# Side-chain and backbone chemistry of a minibinder against an Acidianus DUF99 family protein

The site considered here, on a DUF99 family protein from Acidianus, posed a problem of mixed chemistry. Aromatic, aliphatic and sulfur-containing side chains, spread over both helix and strand, lay alongside charged residues. A binder had to cover the nonpolar surface without leaving polar groups cut off from water and short of partners.

The target sequence, possibly a single domain of the protein, was: MKIIGIGHEDFEEEGKIAKDFGGVYIGNKLILLEDLMKNEDEVIIIDSLRREGFIVMTVENIYPGIFSYNELENYLLNAKIKGISPRITIVAFSKNYEELVRCFLNCKLSKK

The starting design, a minibinder of 64 residues, was: NYSYTLNIRFPYNVKGEPKEVVIDVEVPAPKKKDLKKARKKAIKEGKKQIREAVKFIEEIEEAQ

The two are predicted to dock like this:
């Protein structure tokens, strides 16, 4: 399992918490995702949410339009075409939910 | 009259059917200045329910 933080480095820092859980922060360098997801059975992607909230999405089968044709979707679709298709869990949150997201990640990781 | 609310949804599957655990926490705040205390209380309750939800989902996934 690998934890990958994404976001716009100047404005969106929520994904940086990935480093506190043994993951990596790649910002907007989404080209790096394919190699990071290779040989993983599960990948957790941590992103910012531009509204107040905390959402978790599990993606078993990515398809066009699932994320409203955003850049992340394009990179995930391309990886799937190349046979790189781990279970993907998207965690997107606003700053005021950070403590809850950390609790979720601790629970997710401590089981193993 | 104000309140601090949390709404969190954790997806899972039962025999291929999509399900979710819904966490709804609402803590009243009589005045706007009370929202910080209400937030602390809501976060504490939210953490408890997150731990319970993750354990519940894991038990269901193991049973399949």
């Amino acid at each position: 399992m690998k934890i990958i933080g994404i976001g716009h480095e100047d404005f969106e820092e929520e994904g940086k918490i990935a480093k506190d859980f043994g993951g990596v922060y790649i910002g907007n360098k989404l080209i790096l995702l394919e190699d990071l997801m290779k040989n993983e059975d599960e990948v957790i992607i941590i992103d910012s949410l531009r509204r107040e909230g905390f959402i978790v999405m599990t993606v078993e089968n990515i398809y066009p339009g699932i994320f409203s044709y955003n850049e992340l979707e394009n990179y995930l679709l391309n990886a799937k075409i190349k046979g790189i298709s781990p279970r993907i869990t998207i965690v997107a949150f606003s700053k005021n939910y950070e403590e809850l997201v950390r609790c979720f990640l601790n629970c997710k990781l401590s089981k193993k | 009259n104000y309140s601090y609310t949390l709404n969190i949804r954790f997806p899972y599957n039962v025999k291929g059917e999509p399900k979710e655990v819904v966490i709804d926490v609402e803590v009243p705040a009589p005045k706007k200045k009370d929202l910080k205390k209400a937030r602390k209380k809501a976060i504490k309750e939210g953490k408890k329910q997150i731990r319970e939800a993750v354990k519940f989902i894991e038990e269901i996934e193991e049973a399949q």

All structures and binding outcomes described here were predicted by computer, and none was measured. In the starting model, L6, I8, F10 and P11 on the binder's first strand lay against target residues F54, V56, M57, Y97, L100 and F104. The binder's helix placed I43, K47, I50, R51, V54 and E58 along the target from E99 to K111. Each variant was made from the running best, initially the starting design, and its mutations were carried forward only if it improved on that design.

## 1. R51L/E58R

On the binder's helix, R51 rested against target C103 and C107, and E58 against target K111. The R51L/E58R variant was predicted to perform worse than the running best. L51 still met both cysteines, while R58 hydrogen-bonded to the target backbone at C107 and S110. These contacts did not explain the decline, which could not be assigned to either mutation alone.

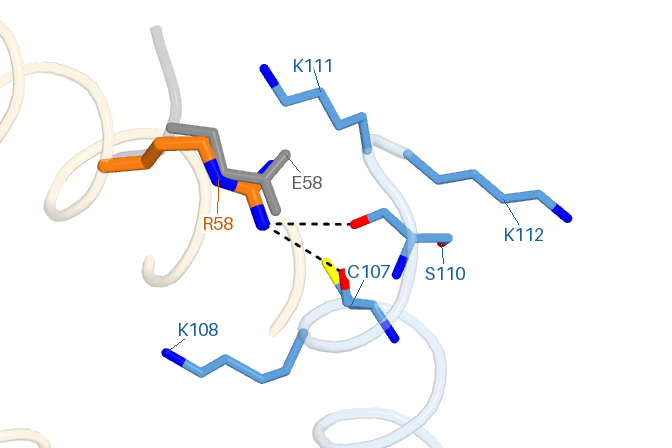
E58R is shown with the old side chain in gray, the new in orange, and target C107, K108, S110, K111 and K112 in blue. Here and below, any dashes link polar atoms that lie close in one sampled model; the text counts only contacts that most of the models share.

## 2. T5P/V54M

Binder strand residue T5 only grazed target Y97, whereas helix residue V54 sat against target F104 and C107. With T5P/V54M engineered into the binder, the target was expected to find it an essentially unchanged partner. P5 still grazed Y97, M54 additionally reached target K108, and binder E58 lost its contact with target K111. There appeared to be room for a longer nonpolar side chain at position 54.

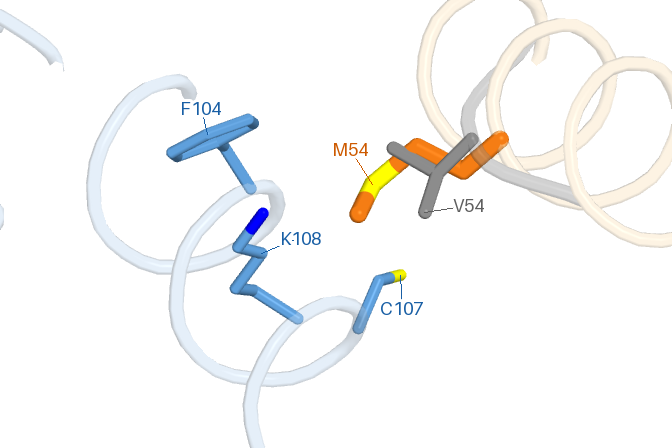
V54M is shown beside target F104, C107 and K108.

## 3. R39N

R39, in the binder's helix, made only marginal contact with target N96. R39N left the design a weaker binder in the prediction. N39 had no persistent contact with the target. So small a lost contact hardly explained the result, although asparagine's poorer fit to a helix may have contributed.

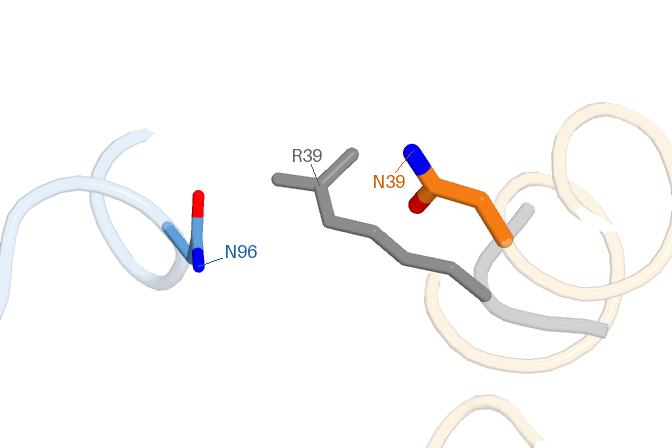
R39N is shown with target N96.

## 4. E58Q

Binder E58 lay against target K111, a loop residue. After E58Q, the computed affinity for the target was about the same. The neutral glutamine only brushed target C107 and K108, suggesting that neither the negative charge nor the contact with K111 mattered much in this design.

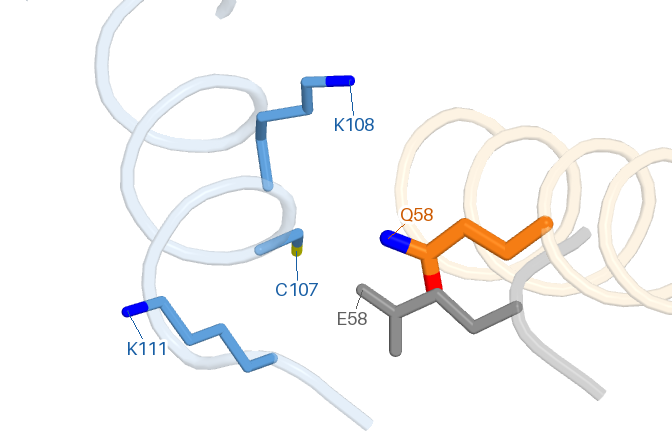
E58Q is shown near target C107, K108 and K111.

## 5. P11I/I50Y

Binder P11 touched V56 and M57 on the target's strand, and binder I50 nestled among L100, C103 and F104 on its helix. Against the target, the P11I/I50Y variant was predicted to perform far worse than the running best. No reliable bound arrangement emerged, so new contacts could not be assigned. Tyrosine may have been too bulky for the space around position 50, but its effect was not separated from that of P11I.

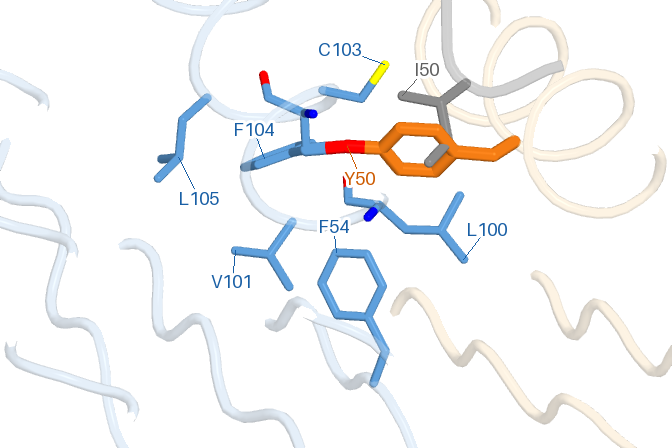
I50Y is shown among target F54, L100, V101, C103, F104 and L105.

## 6. E62A

E62, near the end of the binder's helix, had no lasting contact with the target. With E62A in place, the binder was modelled as much the same partner. A62 likewise stayed clear of the target, and binder E58 lost its contact with target K111, which again seemed dispensable.

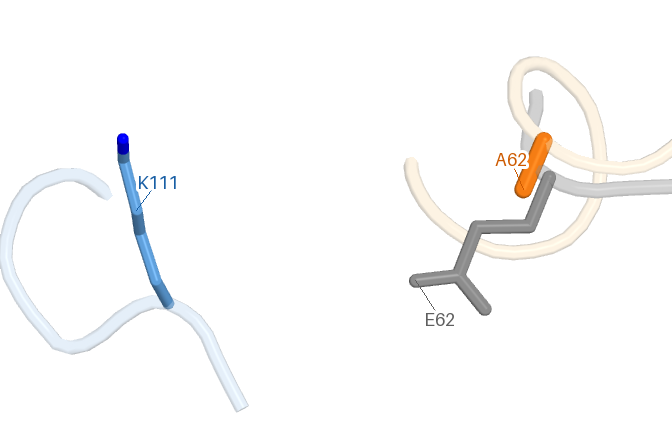
E62A is shown with target K111.

## 7. I8Y/F10Y

On the binder's strand, I8 met target F54 and Y97, while F10 met target F54, V56 and F104. I8Y/F10Y left the design a far weaker predicted binder. Y8 kept only F54, and Y10 kept only V56 and F104. Added bulk and hydroxyl groups probably suited this largely nonpolar surface poorly, though either tyrosine could have been responsible.

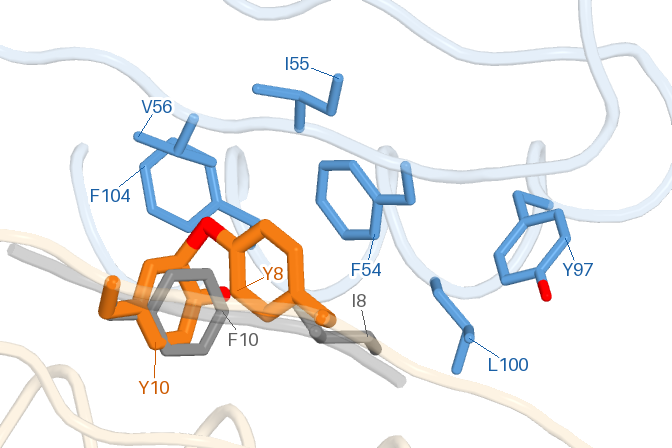
I8Y and F10Y are shown against target F54, I55, V56, Y97, L100 and F104.

## 8. R39P

This mutation again replaced the binder arginine that skimmed target N96. After R39P, the predicted affinity was lower. P39 made no sustained target contact. Both proline and asparagine favor helices less than arginine does, so the two results at this position could reflect a less stable helix, although loss of the positive charge would fit them too.

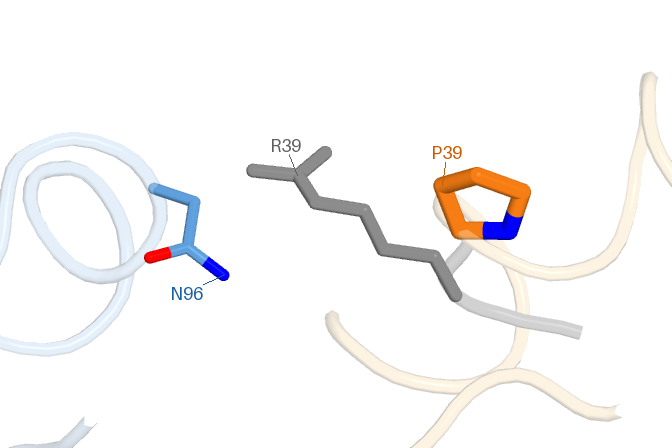
R39P is shown with target N96.

## 9. E58L

Leucine here replaced binder E58, the neighbor of target K111. The E58L variant performed on par with the running best in the prediction. L58 also lay against K111, presumably using the hydrocarbon part of the lysine, so this contact did not seem to require an opposite charge.

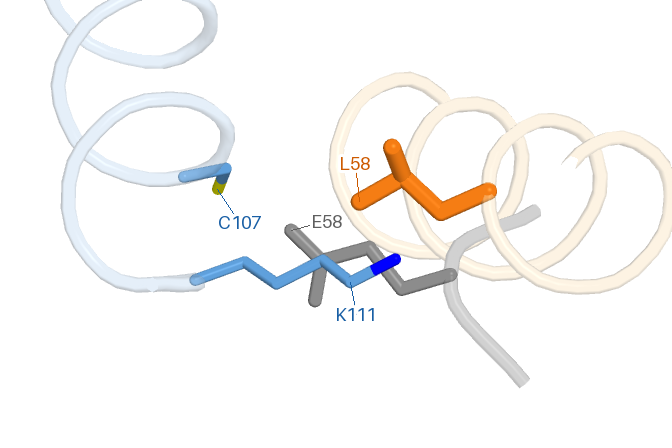
E58L is shown beside target C107 and K111.

## 10. I8Q/R9S

Binder I8 sat against the target's aromatic F54 and Y97, and binder R9 lightly touched target V56. With I8Q/R9S introduced, the target was expected to find the binder a looser partner. Neither new residue held a contact, and the binder adopted a different placement. Loss of nonpolar packing at position 8 was a plausible cause, consistent with variant 7, although neither variant isolated that position.

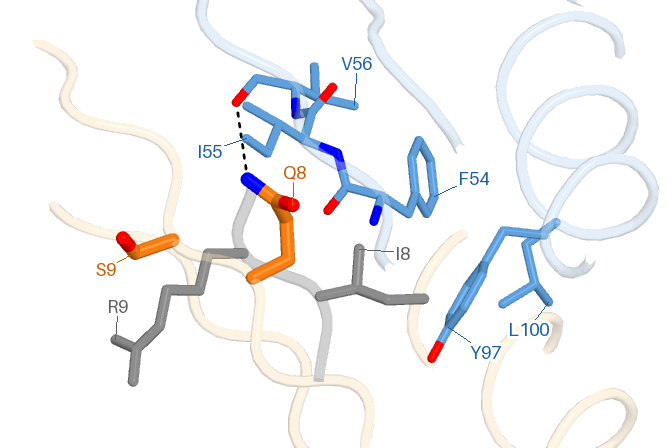
I8Q and R9S are shown with target F54, I55, V56, Y97 and L100.

## 11. I50A

Binder I50 occupied the patch formed by target L100, C103 and F104. I50A left the design a much weaker binder by prediction, and the complex could no longer be modelled with confidence. Alanine's methyl group probably could not fill the space left by isoleucine. Together with variant 5, this suggested a need for a nonpolar side chain of intermediate size.

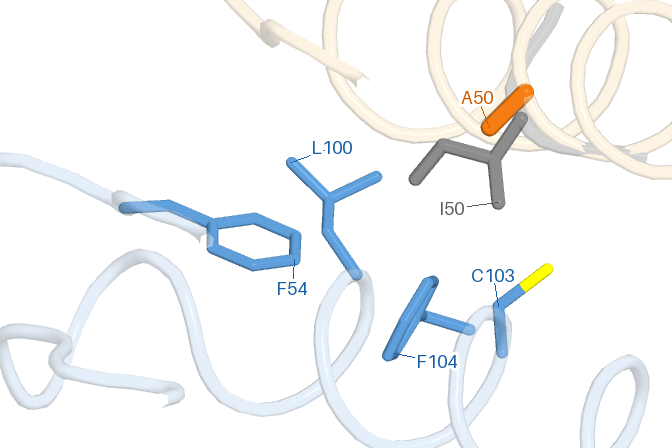
I50A, laid onto the earlier design's pose, is shown with target F54, L100, C103 and F104.

## 12. I43K

I43, on the binder's helix, leaned against target E99. After I43K, the computed affinity was lower. The lysine made only glancing contacts with target N96, E99 and L100, and formed no salt bridge. A nearby opposite charge apparently did not compensate for the packing that isoleucine had provided.

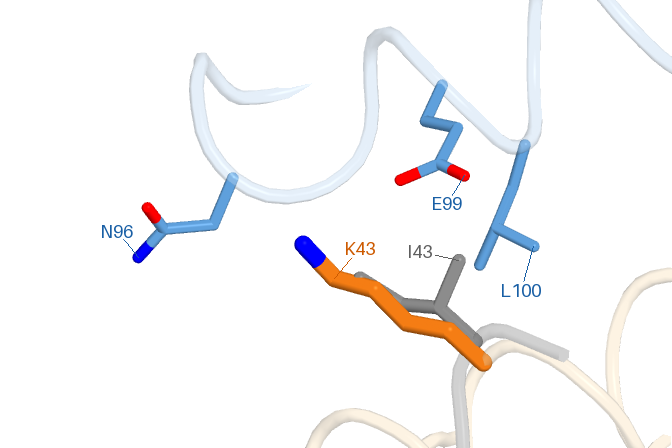
I43K is shown near target N96, E99 and L100.

## 13. R51Q

Binder R51 stretched across target C103 and C107. Against the target, the R51Q variant was predicted to fare worse than the running best. Q51 reached only C107, and binder E58 parted from target K111. Since leucine had kept both cysteine contacts in variant 1, which also fared worse, arginine's length or charge may have mattered beyond those contacts.

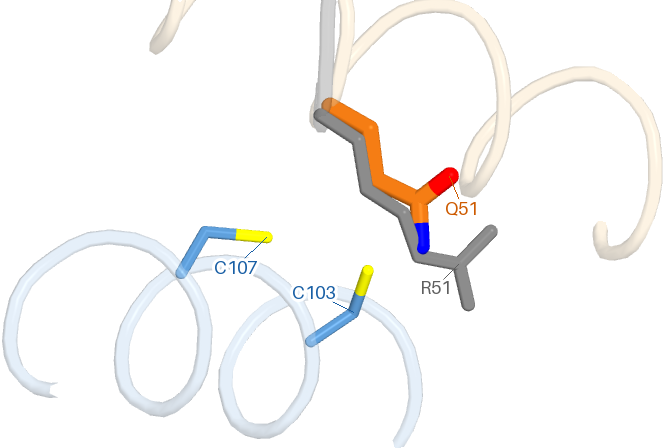
R51Q is shown beside target C103 and C107.

## 14. F10L/Q49E

Binder F10 contacted target F54, V56 and F104, while Q49 on the binder's helix had no regular target partner. With F10L/Q49E engineered in, the target was predicted to find the binder a tighter partner, and this variant became the running best. L10 kept V56 and F104 but gave up F54, and E49 remained out of contact. Leucine may have fitted more easily than the rigid ring, or glutamate may have acted through the helix or the overall charge. The contacts alone did not settle the matter.

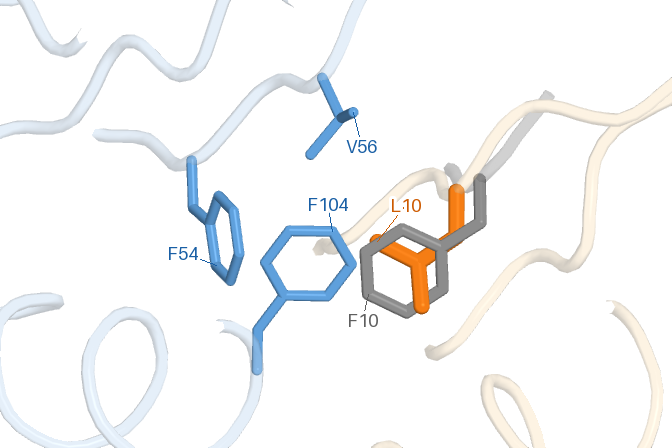
F10L is shown against target F54, V56 and F104.

## 15. E58Q

In the running best, now carrying F10L/Q49E, binder E58 still rested on target K111. After E58Q, the predicted affinity was higher, and the mutation was carried forward. Q58 hydrogen-bonded to the target backbone at C107 and K108, near the end of the target's helix. Unlike a carboxylate, an amide can donate hydrogen bonds to the carbonyls exposed at such a place. The same mutation had been neutral in variant 4, so F10L/Q49E may have subtly changed how the binder's helix was seated.

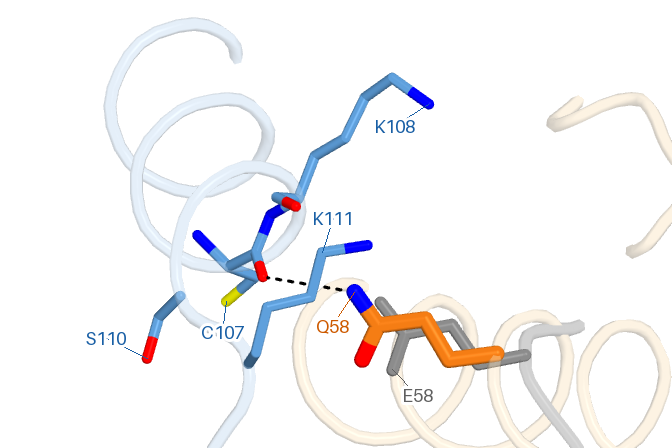
E58Q is shown with target C107, K108, S110 and K111.

## 16. L10K

Binder L10 lay on the nonpolar target residues V56 and F104. L10K left the design a far weaker binder in the model. K10 formed a salt bridge with target E60 but approached the like charge of target R87. The binder shifted, bringing its I50 onto target F54, while its P11 lost target V56 and its Q58 lost the hydrogen bond to target K108. The salt bridge probably could not repay the lost packing and added repulsion.

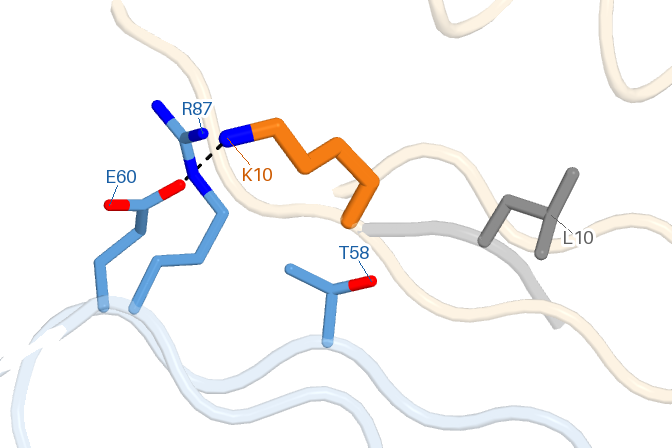
L10K is shown with target T58, E60 and R87, with the old binder laid onto the new pose.

## 17. Q58P

Binder Q58 was hydrogen-bonded to the backbone of target C107 and K108. The Q58P variant was predicted to perform far worse than the running best, and yielded no dependable bound structure. Glutamate and leucine had been tolerated here without those bonds, so distortion of the binder's helix by proline was the likelier reason for so large a loss.

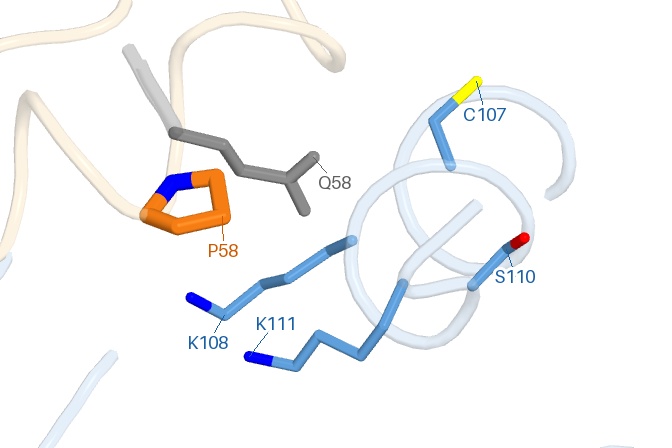
Q58P, laid onto the earlier design's pose, is shown with target C107, K108, S110 and K111.

## 18. P11F

In the running best, P11 on the binder's strand touched target V56. With P11F built in, the binder was expected to be a tighter partner, and it became the running best. F11 lay against target I55 and M57, and its backbone hydrogen-bonded to that of target V56 and T58. Further backbone bonds joined binder N7 to target F54, and binder R9 to target F54 and V56, although binder L10 lost target F104. Proline lacks an amide hydrogen and restricts the backbone, so its removal probably allowed the binder and target strands to pair.

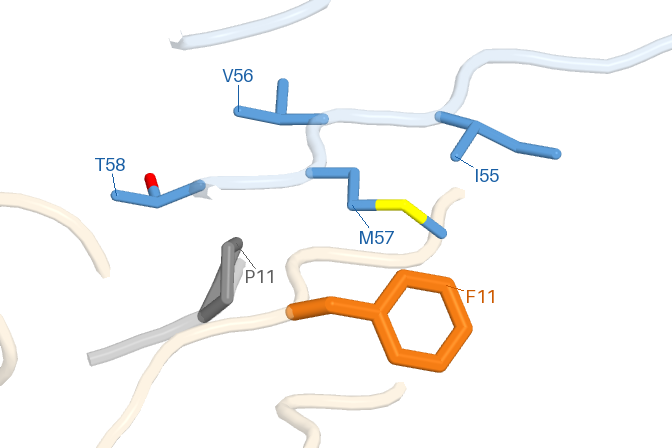
P11F is shown alongside target I55, V56, M57 and T58.

## 19. F11R/E52K

Binder F11 covered target I55 and M57 and took part in the strand pairing, whereas E52 on the binder's helix made no consistent target contact. After F11R/E52K, the computed affinity was about the same, and the mutations were not kept. R11 preserved the backbone bonds to target V56 and T58 and the contact with M57, but not with I55, while binder L10 regained target F104. Backbone pairing thus seemed more important than the aromatic ring, although compensation by E52K could not be excluded.

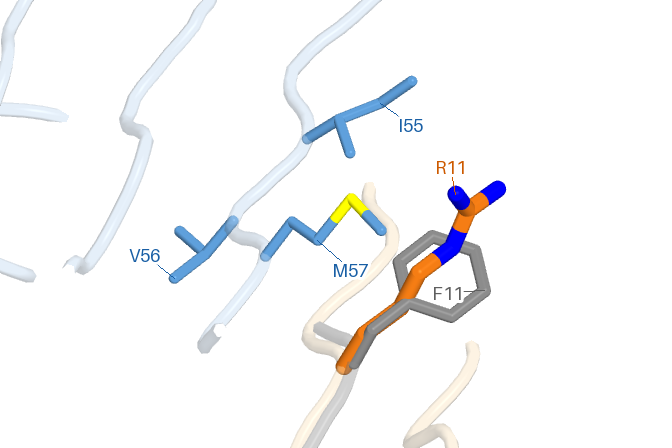
F11R is shown beside target I55, V56 and M57.

## The final design and the preferences of the site

The best design overall carried F10L/P11F/Q49E/E58Q and had the sequence: NYSYTLNIRLFYNVKGEPKEVVIDVEVPAPKKKDLKKARKKAIKEGKKEIREAVKFIQEIEEAQ

It was predicted to bind far better than the starting design, with a confidently modelled interface. Beyond the strand pairing and nonpolar packing, binder N13 hydrogen-bonded to the backbone of target T58, and binder E61 and E62 formed salt bridges with target R87 and K111, respectively.

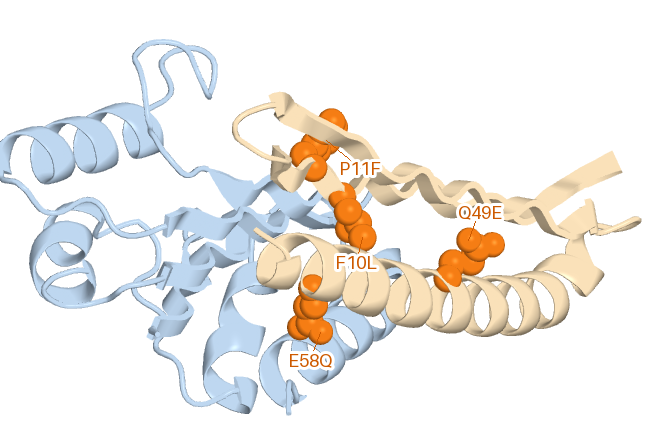
The final complex is shown with the target in pale blue, the binder in pale orange, and side chains that differ from the start as orange spheres.

The predictions favored a binder strand able to pair with the target backbone from F54 to T58, with a residue at position 11 that has a backbone amide hydrogen, such as phenylalanine or arginine. They also favored medium-sized aliphatic side chains at binder positions 8, 10 and 50, which together with L6 covered target F54, V56, Y97, L100, C103 and F104. Along the binder's helix, the preferred residues were isoleucine at 43, arginine at 51 and, once F10L/Q49E was present, glutamine at 58 to bond to the target backbone. Valine or methionine served at 54, and arginine was best retained at 39 despite its slight contact.

The predictions disfavored lysine at binder positions 10 and 43, alanine at 50, and proline at helix positions 39 and 58. Tyrosine at 8, 10 or 50 and glutamine at 8 also appeared best avoided, although that evidence came only from paired mutations.